Scientist: The target is a catechol O-methyltransferase from leotiomyceta: MDQQKKRHHGGEGSILERSKEQQQQLREHILSQPAGKYVGKPWDLIQDIEAFATEKRLPMIFKSAKIQTSKGVLAALDPKPKTVVEFGTFVGTSAIAWAAMLQEFNGADAQDIKVFTFEFDESVAAVARDIIKTAGLDKIIEVHVGPGSESLKKLHAEGRVQQGQLDVVFIDHWEKHYLPDLKLCEELKLFHAGSVALADNTDMPGAPDYLAYVKKGGDGPVKYESESLVSQNERGPSIVEASKIVAV
The starting binder is a nanobody: QVQLQESGGGLVQAGGSLRLSCAASGNIFSIYAMGWYRQAPGKEREFVASISDDGSTNYADSVKGRFTISRDNAKNTVYLQMNSLKPEDTAVYYCAVRAFLGPDVRYSDLYWGQGTQVTVSS

Computed backbone of the complex, before any changes:
Amino acid sequence: MDQQKKRHHGGEGSILERSKEQQQQLREHILSQPAGKYVGKPWDLIQDIEAFATEKRLPMIFKSAKIQTSKGVLAALDPKPKTVVEFGTFVGTSAIAWAAMLQEFNGADAQDIKVFTFEFDESVAAVARDIIKTAGLDKIIEVHVGPGSESLKKLHAEGRVQQGQLDVVFIDHWEKHYLPDLKLCEELKLFHAGSVALADNTDMPGAPDYLAYVKKGGDGPVKYESESLVSQNERGPSIVEASKIVAV
Amino acid sequence: QVQLQESGGGLVQAGGSLRLSCAASGNIFSIYAMGWYRQAPGKEREFVASISDDGSTNYADSVKGRFTISRDNAKNTVYLQMNSLKPEDTAVYYCAVRAFLGPDVRYSDLYWGQGTQVTVSS
């Protein structure tokens, strides 16, 4: 009971099962497109994912309005970001967006841009990897399976995300983990002054401990200045909390 | 699909009180968060209050101290107690729910109610 939420009716037709079927249908749809269609065209891929999700009612797609708002935040960074860590890959839409932005900011052939994205569910991660590969982004985007905190610790221990190296963290997984995983970035000293943290859906379902923490500016050496970035879409307001690290 | 059934809207004098409720039902694993948004004529829909499954609450600054959100998890019902109502609280109030898709922390997009009119006369 405590490991599995009570299901409203027995297994068949559940939102989770339908979502997993739709993820496989998305994968099949994208992979069925002409070879090379998305190479060098990550925004076309993102648009096609959004169109599929709208048509098939696939939830949890990071939408274009939030992407554009987030792009404005990243574009304002100086120096331009090169390393992104993402908690919550899902089917890869946001990871592809981050990689596309990094290429735009640093050059399509930049050798030092990287997106590390963490997905708990192996089958979801496999879908994301296949989709990412269709755009030729599999050398820039790494999908790591398992708890995001464990993946981040491993990357740091391996020297792949070093002290001061993290330019952007995007937090879009289970909201109860938002603050602990932000604090993990602090504990590993990954931020520099000028880093930014972006957190999705902080109004609803709510990450009140995360919001309180970043809005008061943090409680240790890492200091934050935060802004709630609101965009409107067909389903109502959508909020990303942007927190600039102003001191470490 | 999730169905949201709202009640409690109406006309009230300034300084008065109303209690909105919204019951969620349908094919869901469980409810993660419930909340309220509102939309005044000519304005964008705005956040009012939310409550997570552990009881943590969040309020827009314009309603702090006057509105109280609560939930009854056994009934999958969220309540908004609105006290000291002002004419600027006049809006259509929308219930919103975010459901877990399963135990692996996947969750739905927001489900929306049809809205209930609240009108505060001076």
């Amino acid at each position: 009971m405590d490991q599995q939420k009570k299901r409203h009716h027995g297994g068949e037709g559940s939102i989770l099962e339908r979502s997993k079927e739709q993820q496989q249908q998305l994968r099949e749809h994208i992979l069925s497109q002409p070879a090379g269609k998305y190479v060098g065209k990550p925004w076309d891929l993102i648009q096609d994912i959004e169109a599929f999700a709208t048509e098939k009612r696939l939830p949890m797609i990071f939408k274009s309005a939030k992407i554009q708002t987030s792009k404005g935040v990243l574009a304002a960074l100086d120096p331009k970001p090169k390393t992104v860590v993402e908690f919550g890959t899902f089917v890869g839409t946001s990871a592809i967006a981050w990689a596309a932005m990094l290429q735009e900011f640093n050059g399509a052939d930049a050798q030092d841009i990287k997106v590390f994205t963490f997905e708990f569910d192996e089958s979801v991660a496999a879908v994301a990897r296949d989709i990412i590969k269709t755009a030729g982004l599999d050398k820039i985007i790494e999908v790591h399976v398992g708890p995001g905190s464990e993946s981040l610790k491993k990357l740091h221990a391996e020297g792949r995300v070093q002290q001061g190296q993290l330019d952007v963290v995007f937090i879009d997984h289970w909201e109860k983990h938002y603050l602990p995983d932000l604090k993990l970035c602090e504990e590993l000293k990954l931020f520099h002054a000028g880093s930014v943290a972006l957190a999705d859906n902080t109004d609803m379902p709510g990450a009140p401990d995360y919001l309180a923490y970043v809005k008061k500016g943090g409680d240790g050496p890492v200091k934050y200045e935060s802004e709630s970035l609101v965009s409107q879409n067909e389903r109502g307001p959508s909020i990303v909390e942007a927190s600039k690290i102003v001191a470490v | 699909q999730v169905q949201l059934q709202e009640s409690g809207g109406g006309l009230v004098q300034a300084g008065g009180s109303l209690r909105l409720s919204c019951a969620a039902s349908g094919n869901i694993f469980s409810i993660y968060a419930m909340g309220w948004y509102r939309q005044a004529p000519g304005k964008e829909r705005e956040f009012v209050a939310s409550i997570s499954d552990d009881g943590s609450t969040n309020y827009a600054d314009s309603v702090k101290g006057r509105f109280t959100i609560s939930r009854d998890n056994a009934k999958n019902t969220v309540y908004l107690q609105m006290n000291s109502l002002k004419p600027e609280d006049t809006a259509v109030y929308y219930c919103a729910v975010r459901a877990f898709l399963g135990p692996d922390v996947r969750y739905s997009d927001l489900y929306w109610g049809q809205g209930t009119q609240v009108t505060v006369s001076s």
Where do they meet?

Colleague: The nanobody's CDRs and part of its framework cover several target loops, including those around Met60, Trp174, Met204 and Arg235, plus neighboring helices. Numbering is sequential along each chain, without an antibody scheme. Every structure and binding outcome here is computed, not measured.

Scientist: The first trial is R98Q, in the binder's CDR3. What happens?

Colleague: It is predicted to be damaging. Arg98 hydrogen-bonds to the backbone of the target's Met204, and with glutamine the binder has no reliable placement. The shorter, neutral side chain may be unable to supply that bond. The starting design remains the baseline.

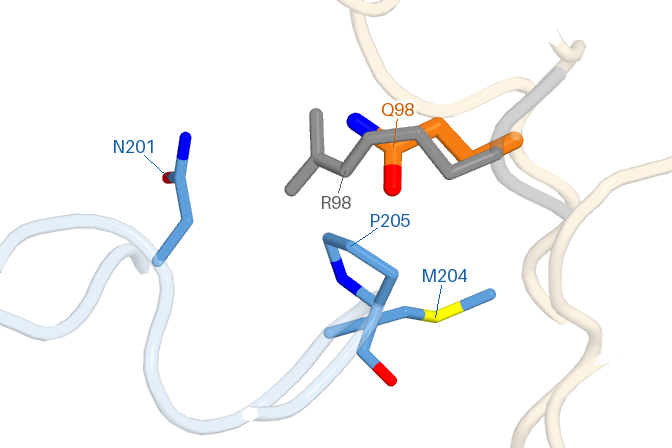
R98Q beside target Asn201, Met204 and Pro205, with the old side chain gray, the new one orange and target residues blue. Only one of the repeated predictions is pictured each time, with dashes for its possible hydrogen bonds; only those that persist from model to model count as bonds in the text.

Scientist: How about S56R, in CDR2?

Colleague: That is predicted to be advantageous, and it becomes the baseline. Ser56 only grazes the target's Pro208, while arginine brushes both Gly206 and Pro208. The binder's Asp53 also loses its salt bridge to target Lys176, so the contacts don't explain the gain.

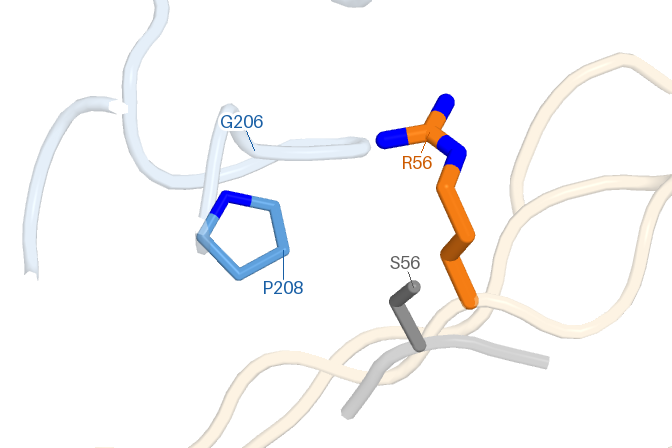
S56R with target Gly206 and Pro208.

Scientist: And D109A, in CDR3?

Colleague: The mutation is predicted to be severely damaging, so it is dropped. Asp109 rests against the target's Pro59, hydrogen-bonds to the Met60 backbone and forms a salt bridge with Arg235. The alanine variant finds no dependable pose, suggesting that the carboxylate anchors this end of the loop.

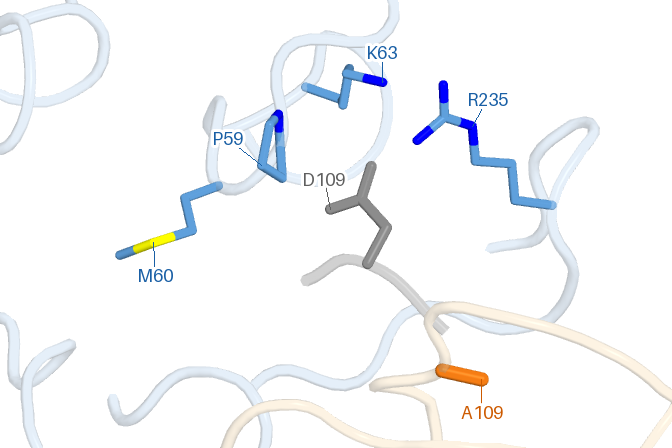
D109A laid onto the baseline pose, with target Pro59, Met60, Lys63 and Arg235.

Scientist: What does F100P do, also in CDR3?

Colleague: It is predicted to be advantageous and joins the baseline. Phe100 lies against the target's Met1, whereas proline makes no lasting contact. The pose shifts: binder Ser50 and Arg98 settle against target Met204, and Arg56 gains a salt bridge to Glu175. The binder's Tyr32 gives up its hydrogen bonds to Trp174 and Glu175 and its contact with Pro205. Proline restricts the backbone, so the benefit may come from loop shape.

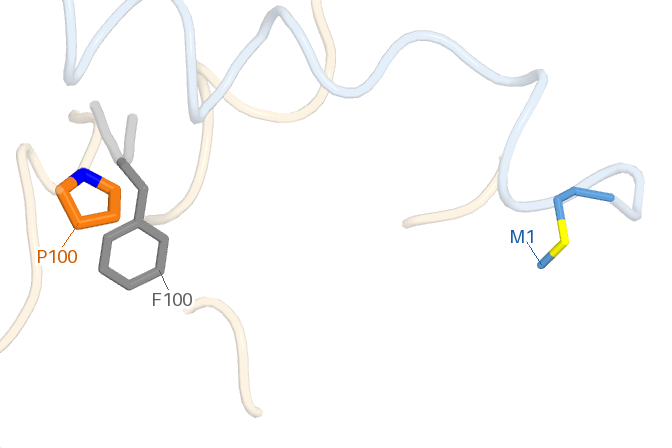
F100P with target Met1.

Scientist: Suppose A33T in CDR1 comes with L101Q in CDR3?

Colleague: Together they are predicted to be very damaging, and neither is kept. Ala33 fits against the target's Met204 and Pro205, and Leu101 against Pro59 and Met60. The variant cannot be placed with confidence. Both mutations put polar groups on hydrophobic surfaces, and threonine adds bulk, but their effects can't be separated.

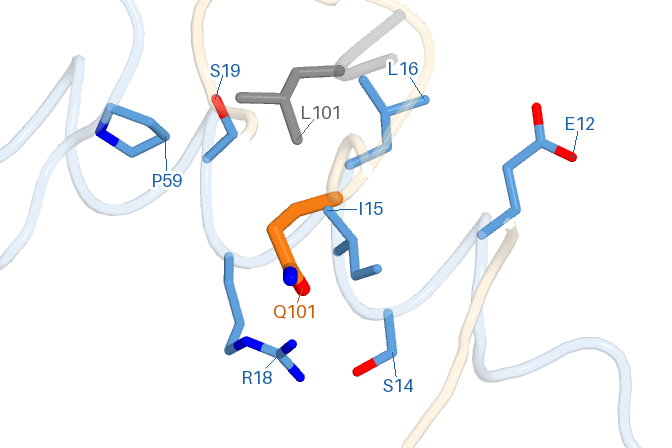
L101Q laid onto the baseline pose, with target residues including Ile15, Leu16, Ser19 and Pro59.

Scientist: What about R56S in CDR2 with D104G in CDR3?

Colleague: This pair is predicted to be strongly damaging, leaving the baseline unchanged. Arg56 has its salt bridge to the target's Glu175, and Asp104 leans on Phe120. With both replaced, no trustworthy pose emerges. Losing the charge pair could matter, as could glycine's flexibility, and this trial can't say which.

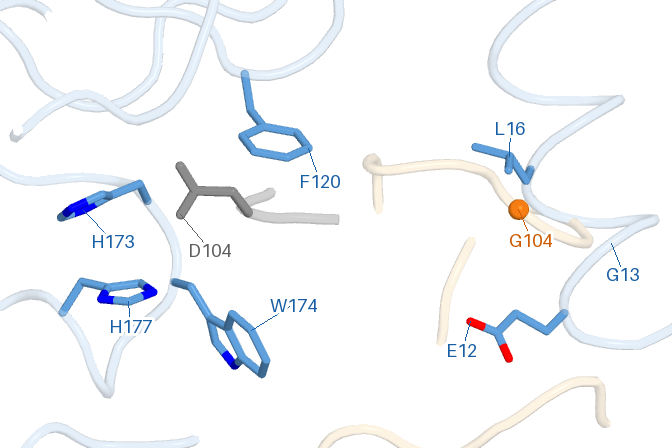
D104G laid onto the baseline pose, with target residues including Phe120, His173 and Trp174.

Scientist: How does Y32V fare, in CDR1?

Colleague: It is predicted to be damaging and is set aside. Tyr32 has no persistent target contact in this baseline, and valine just skims the target's Pro205. Elsewhere, binder Arg56 trades its salt bridge with Glu175 for one with Asp209, and binder Arg106 loses a hydrogen bond to the Gly88 backbone. The aromatic ring may help indirectly, by supporting nearby loops.

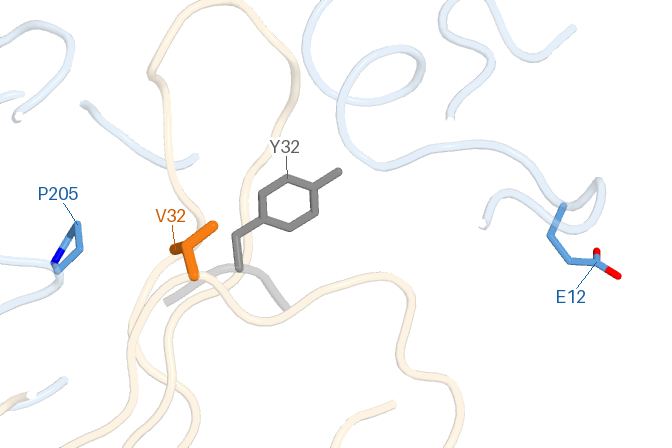
Y32V with target Glu12 and Pro205.

Scientist: And V105R, in CDR3?

Colleague: That one is predicted to be tolerated, with essentially no change, so the baseline keeps valine. Val105 lightly touches the target's Met60, His173 and Trp174, while arginine lies more fully against Trp174. Binder Leu110 gains a backbone hydrogen bond to target Arg235, but Asp109 loses its salt bridge there. The gains and loss may cancel.

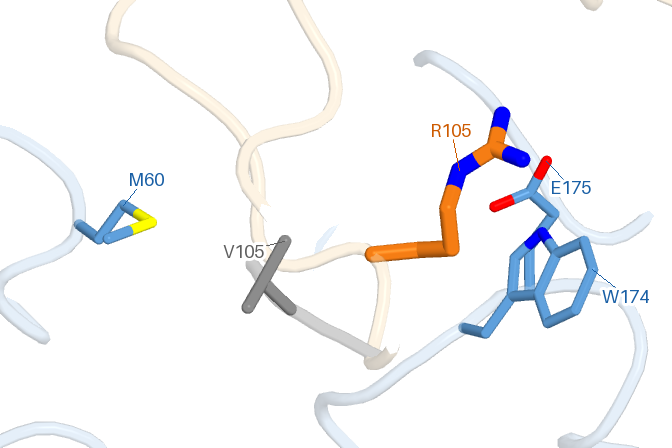
V105R with target Met60, Trp174 and Glu175.

Scientist: What comes of S50Y, in CDR2?

Colleague: Tyrosine is predicted to be highly damaging, so serine stays. Ser50 hydrogen-bonds to the backbone of the target's Asp203 and Pro205 and nestles against Met204. Tyrosine keeps the Pro205 bond and spreads over Pro205, Gly206 and Pro208, but the pose moves. Binder Asn58 loses its bonds to the Thr202 and Asp203 backbone, and binder Tyr107 its bond to Glu175. The ring seems too large for this close-fitting polar network.

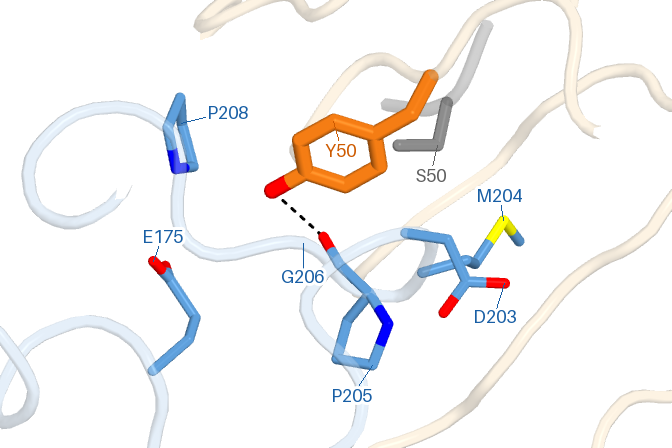
S50Y with target Glu175, Asp203 through Gly206, and Pro208.

Scientist: What if CDR3 takes both D109V and L110E?

Colleague: The combination is predicted to be severely damaging and is discarded. The binder adopts a different pose, in which Val109 holds no stable contact in place of aspartate's salt bridge to target Arg235. Glu110 still meets the target's Met204, but brings a charge where leucine offers a hydrophobic match. The loss of aspartate fits the D109A result, though either mutation could contribute.

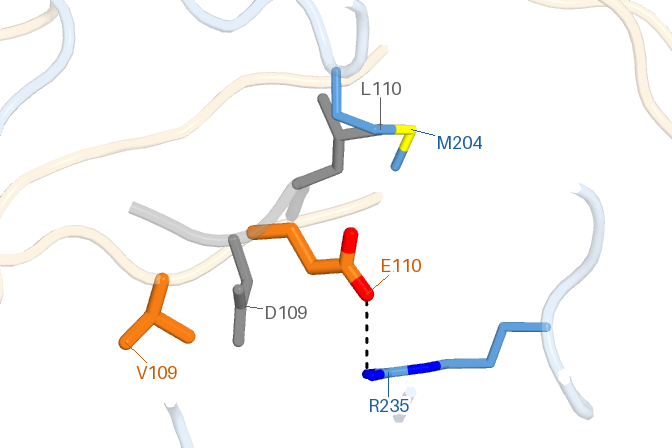
D109V and L110E with target Met204 and Arg235, the old binder laid onto the new pose.

Scientist: How about Y32V with G35Q, both in CDR1?

Colleague: They are predicted to be very damaging, and the baseline stands. Tyr32 lacks a regular partner, Gly35 just reaches the target's Met204, and the variant has no convincing pose. Y32V alone costs less, which points to glutamine for the extra harm. There is probably little room for a side chain at 35.

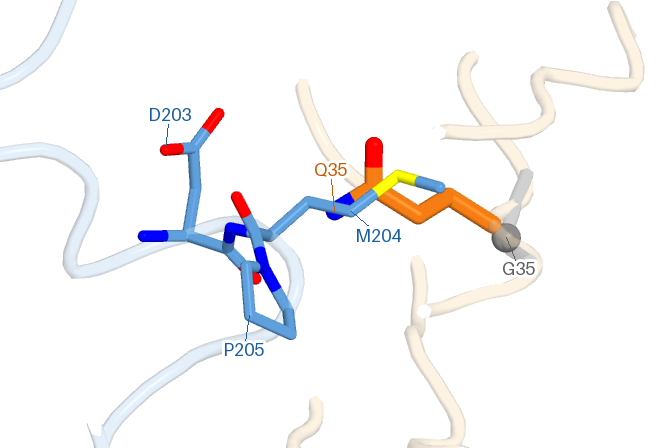
G35Q laid onto the baseline pose, with target Asp203, Met204 and Pro205.

Scientist: And D104G together with V105R, in CDR3?

Colleague: This is predicted to be highly advantageous, and both enter the baseline. Where Asp104 leans on the target's Phe120, Gly104 makes a backbone-to-backbone hydrogen bond with Trp174. Arg105 lies against that same tryptophan, which valine only brushes. Binder Tyr32 now meets target Ile15, and Leu101's backbone bonds to Ser19, although binder Arg106 leaves Met60 and Arg98 comes near the like-charged Lys66.

Glycine may let the loop bend toward Trp174. Still, V105R alone changes little and D104G with R56S fares badly, so the gain may need both mutations.

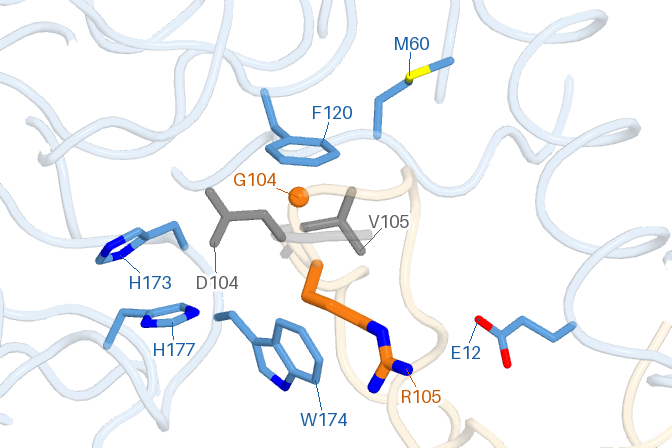
D104G and V105R with target residues including Met60, Phe120, His173 and Trp174.

Scientist: What happens with S52T and R56S, in CDR2?

Colleague: The pair is predicted to be damaging and isn't carried forward. Ser52 grazes the target's Glu175, and threonine also grazes Pro205. Arg56 by now only skirts Glu175 and Lys176, and serine loses even that. The pose shifts, pulling binder Ile31 off target Glu12 and moving Tyr32 from Ile15 to Glu175 and Pro205. The result agrees with the earlier preference for arginine at 56, but threonine may share the blame.

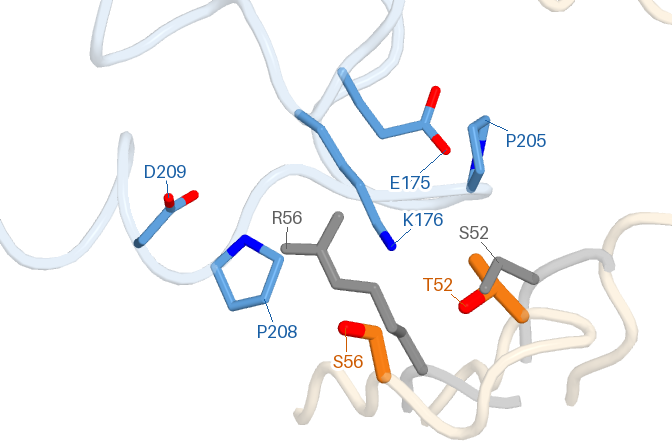
S52T and R56S with target Glu175, Lys176, Pro205, Pro208 and Asp209.

Scientist: And G35I in CDR1 with P103H in CDR3?

Colleague: These are predicted to be strongly damaging, so neither is adopted. Gly35 sits just within reach of the target's Met204, and Pro103 rests on Phe120 and Asp121. No credible pose remains. Isoleucine may crowd position 35, as glutamine seems to, or histidine may undo a turn that proline holds.

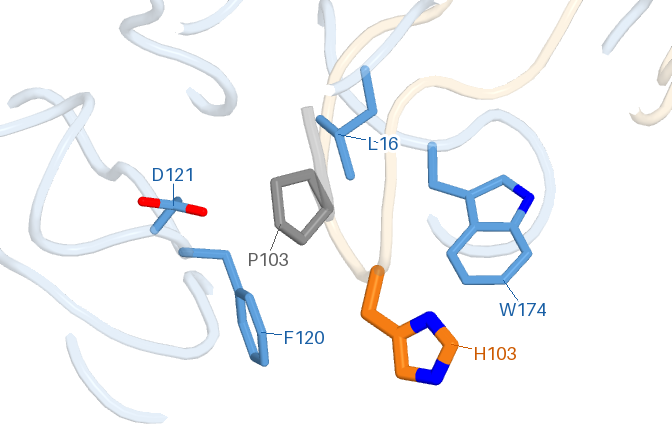
P103H with target Leu16, Phe120, Asp121 and Trp174.

Scientist: Which design comes out best overall?

Colleague: The one carrying S56R, F100P, D104G and V105R, which is predicted to bind far better than the start, with a confidently modelled interface: QVQLQESGGGLVQAGGSLRLSCAASGNIFSIYAMGWYRQAPGKEREFVASISDDGRTNYADSVKGRFTISRDNAKNTVYLQMNSLKPEDTAVYYCAVRAPLGPGRRYSDLYWGQGTQVTVSS

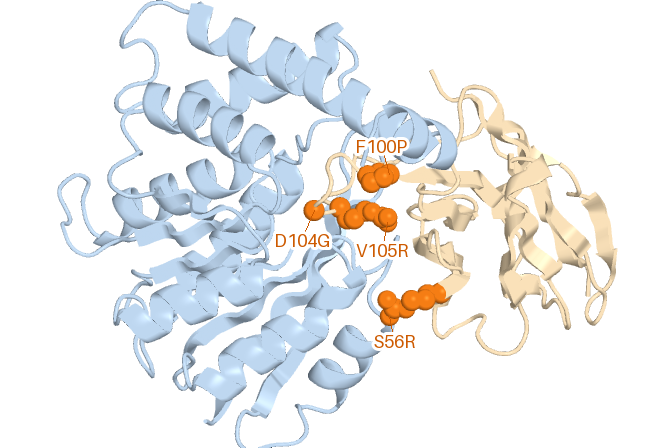
The whole final complex, target pale blue and binder pale orange, with side chains that differ from the start as orange spheres.

Scientist: So what does this target want from a binder?

Colleague: The predictions favor a close fit around the target's loop from Asn201 to Pro205. Binder Arg98, Ser50 and Asn58 supply hydrogen bonds there, Ala33 and Leu110 supply hydrophobic contact, and Gly35 appears to leave needed room. They also favor an acid at binder position 109, facing target Lys63 and Arg235.

In CDR3, they favor proline at 100 and glycine with arginine at 104 and 105, against target Trp174. Leu101 covers the target's hydrophobic Pro59, Met60 and Phe90, though it is never changed alone. Binder Arg106 pairs with Asp172, and framework Tyr37 and Trp112 meet Asp203 and Arg235, all without being tested. Arginine at 56 and tyrosine at 32 are preferred for less obvious reasons.

The predictions argue against bulk at 50 and probably 35, a shorter neutral residue at 98, and removing the acid at 109.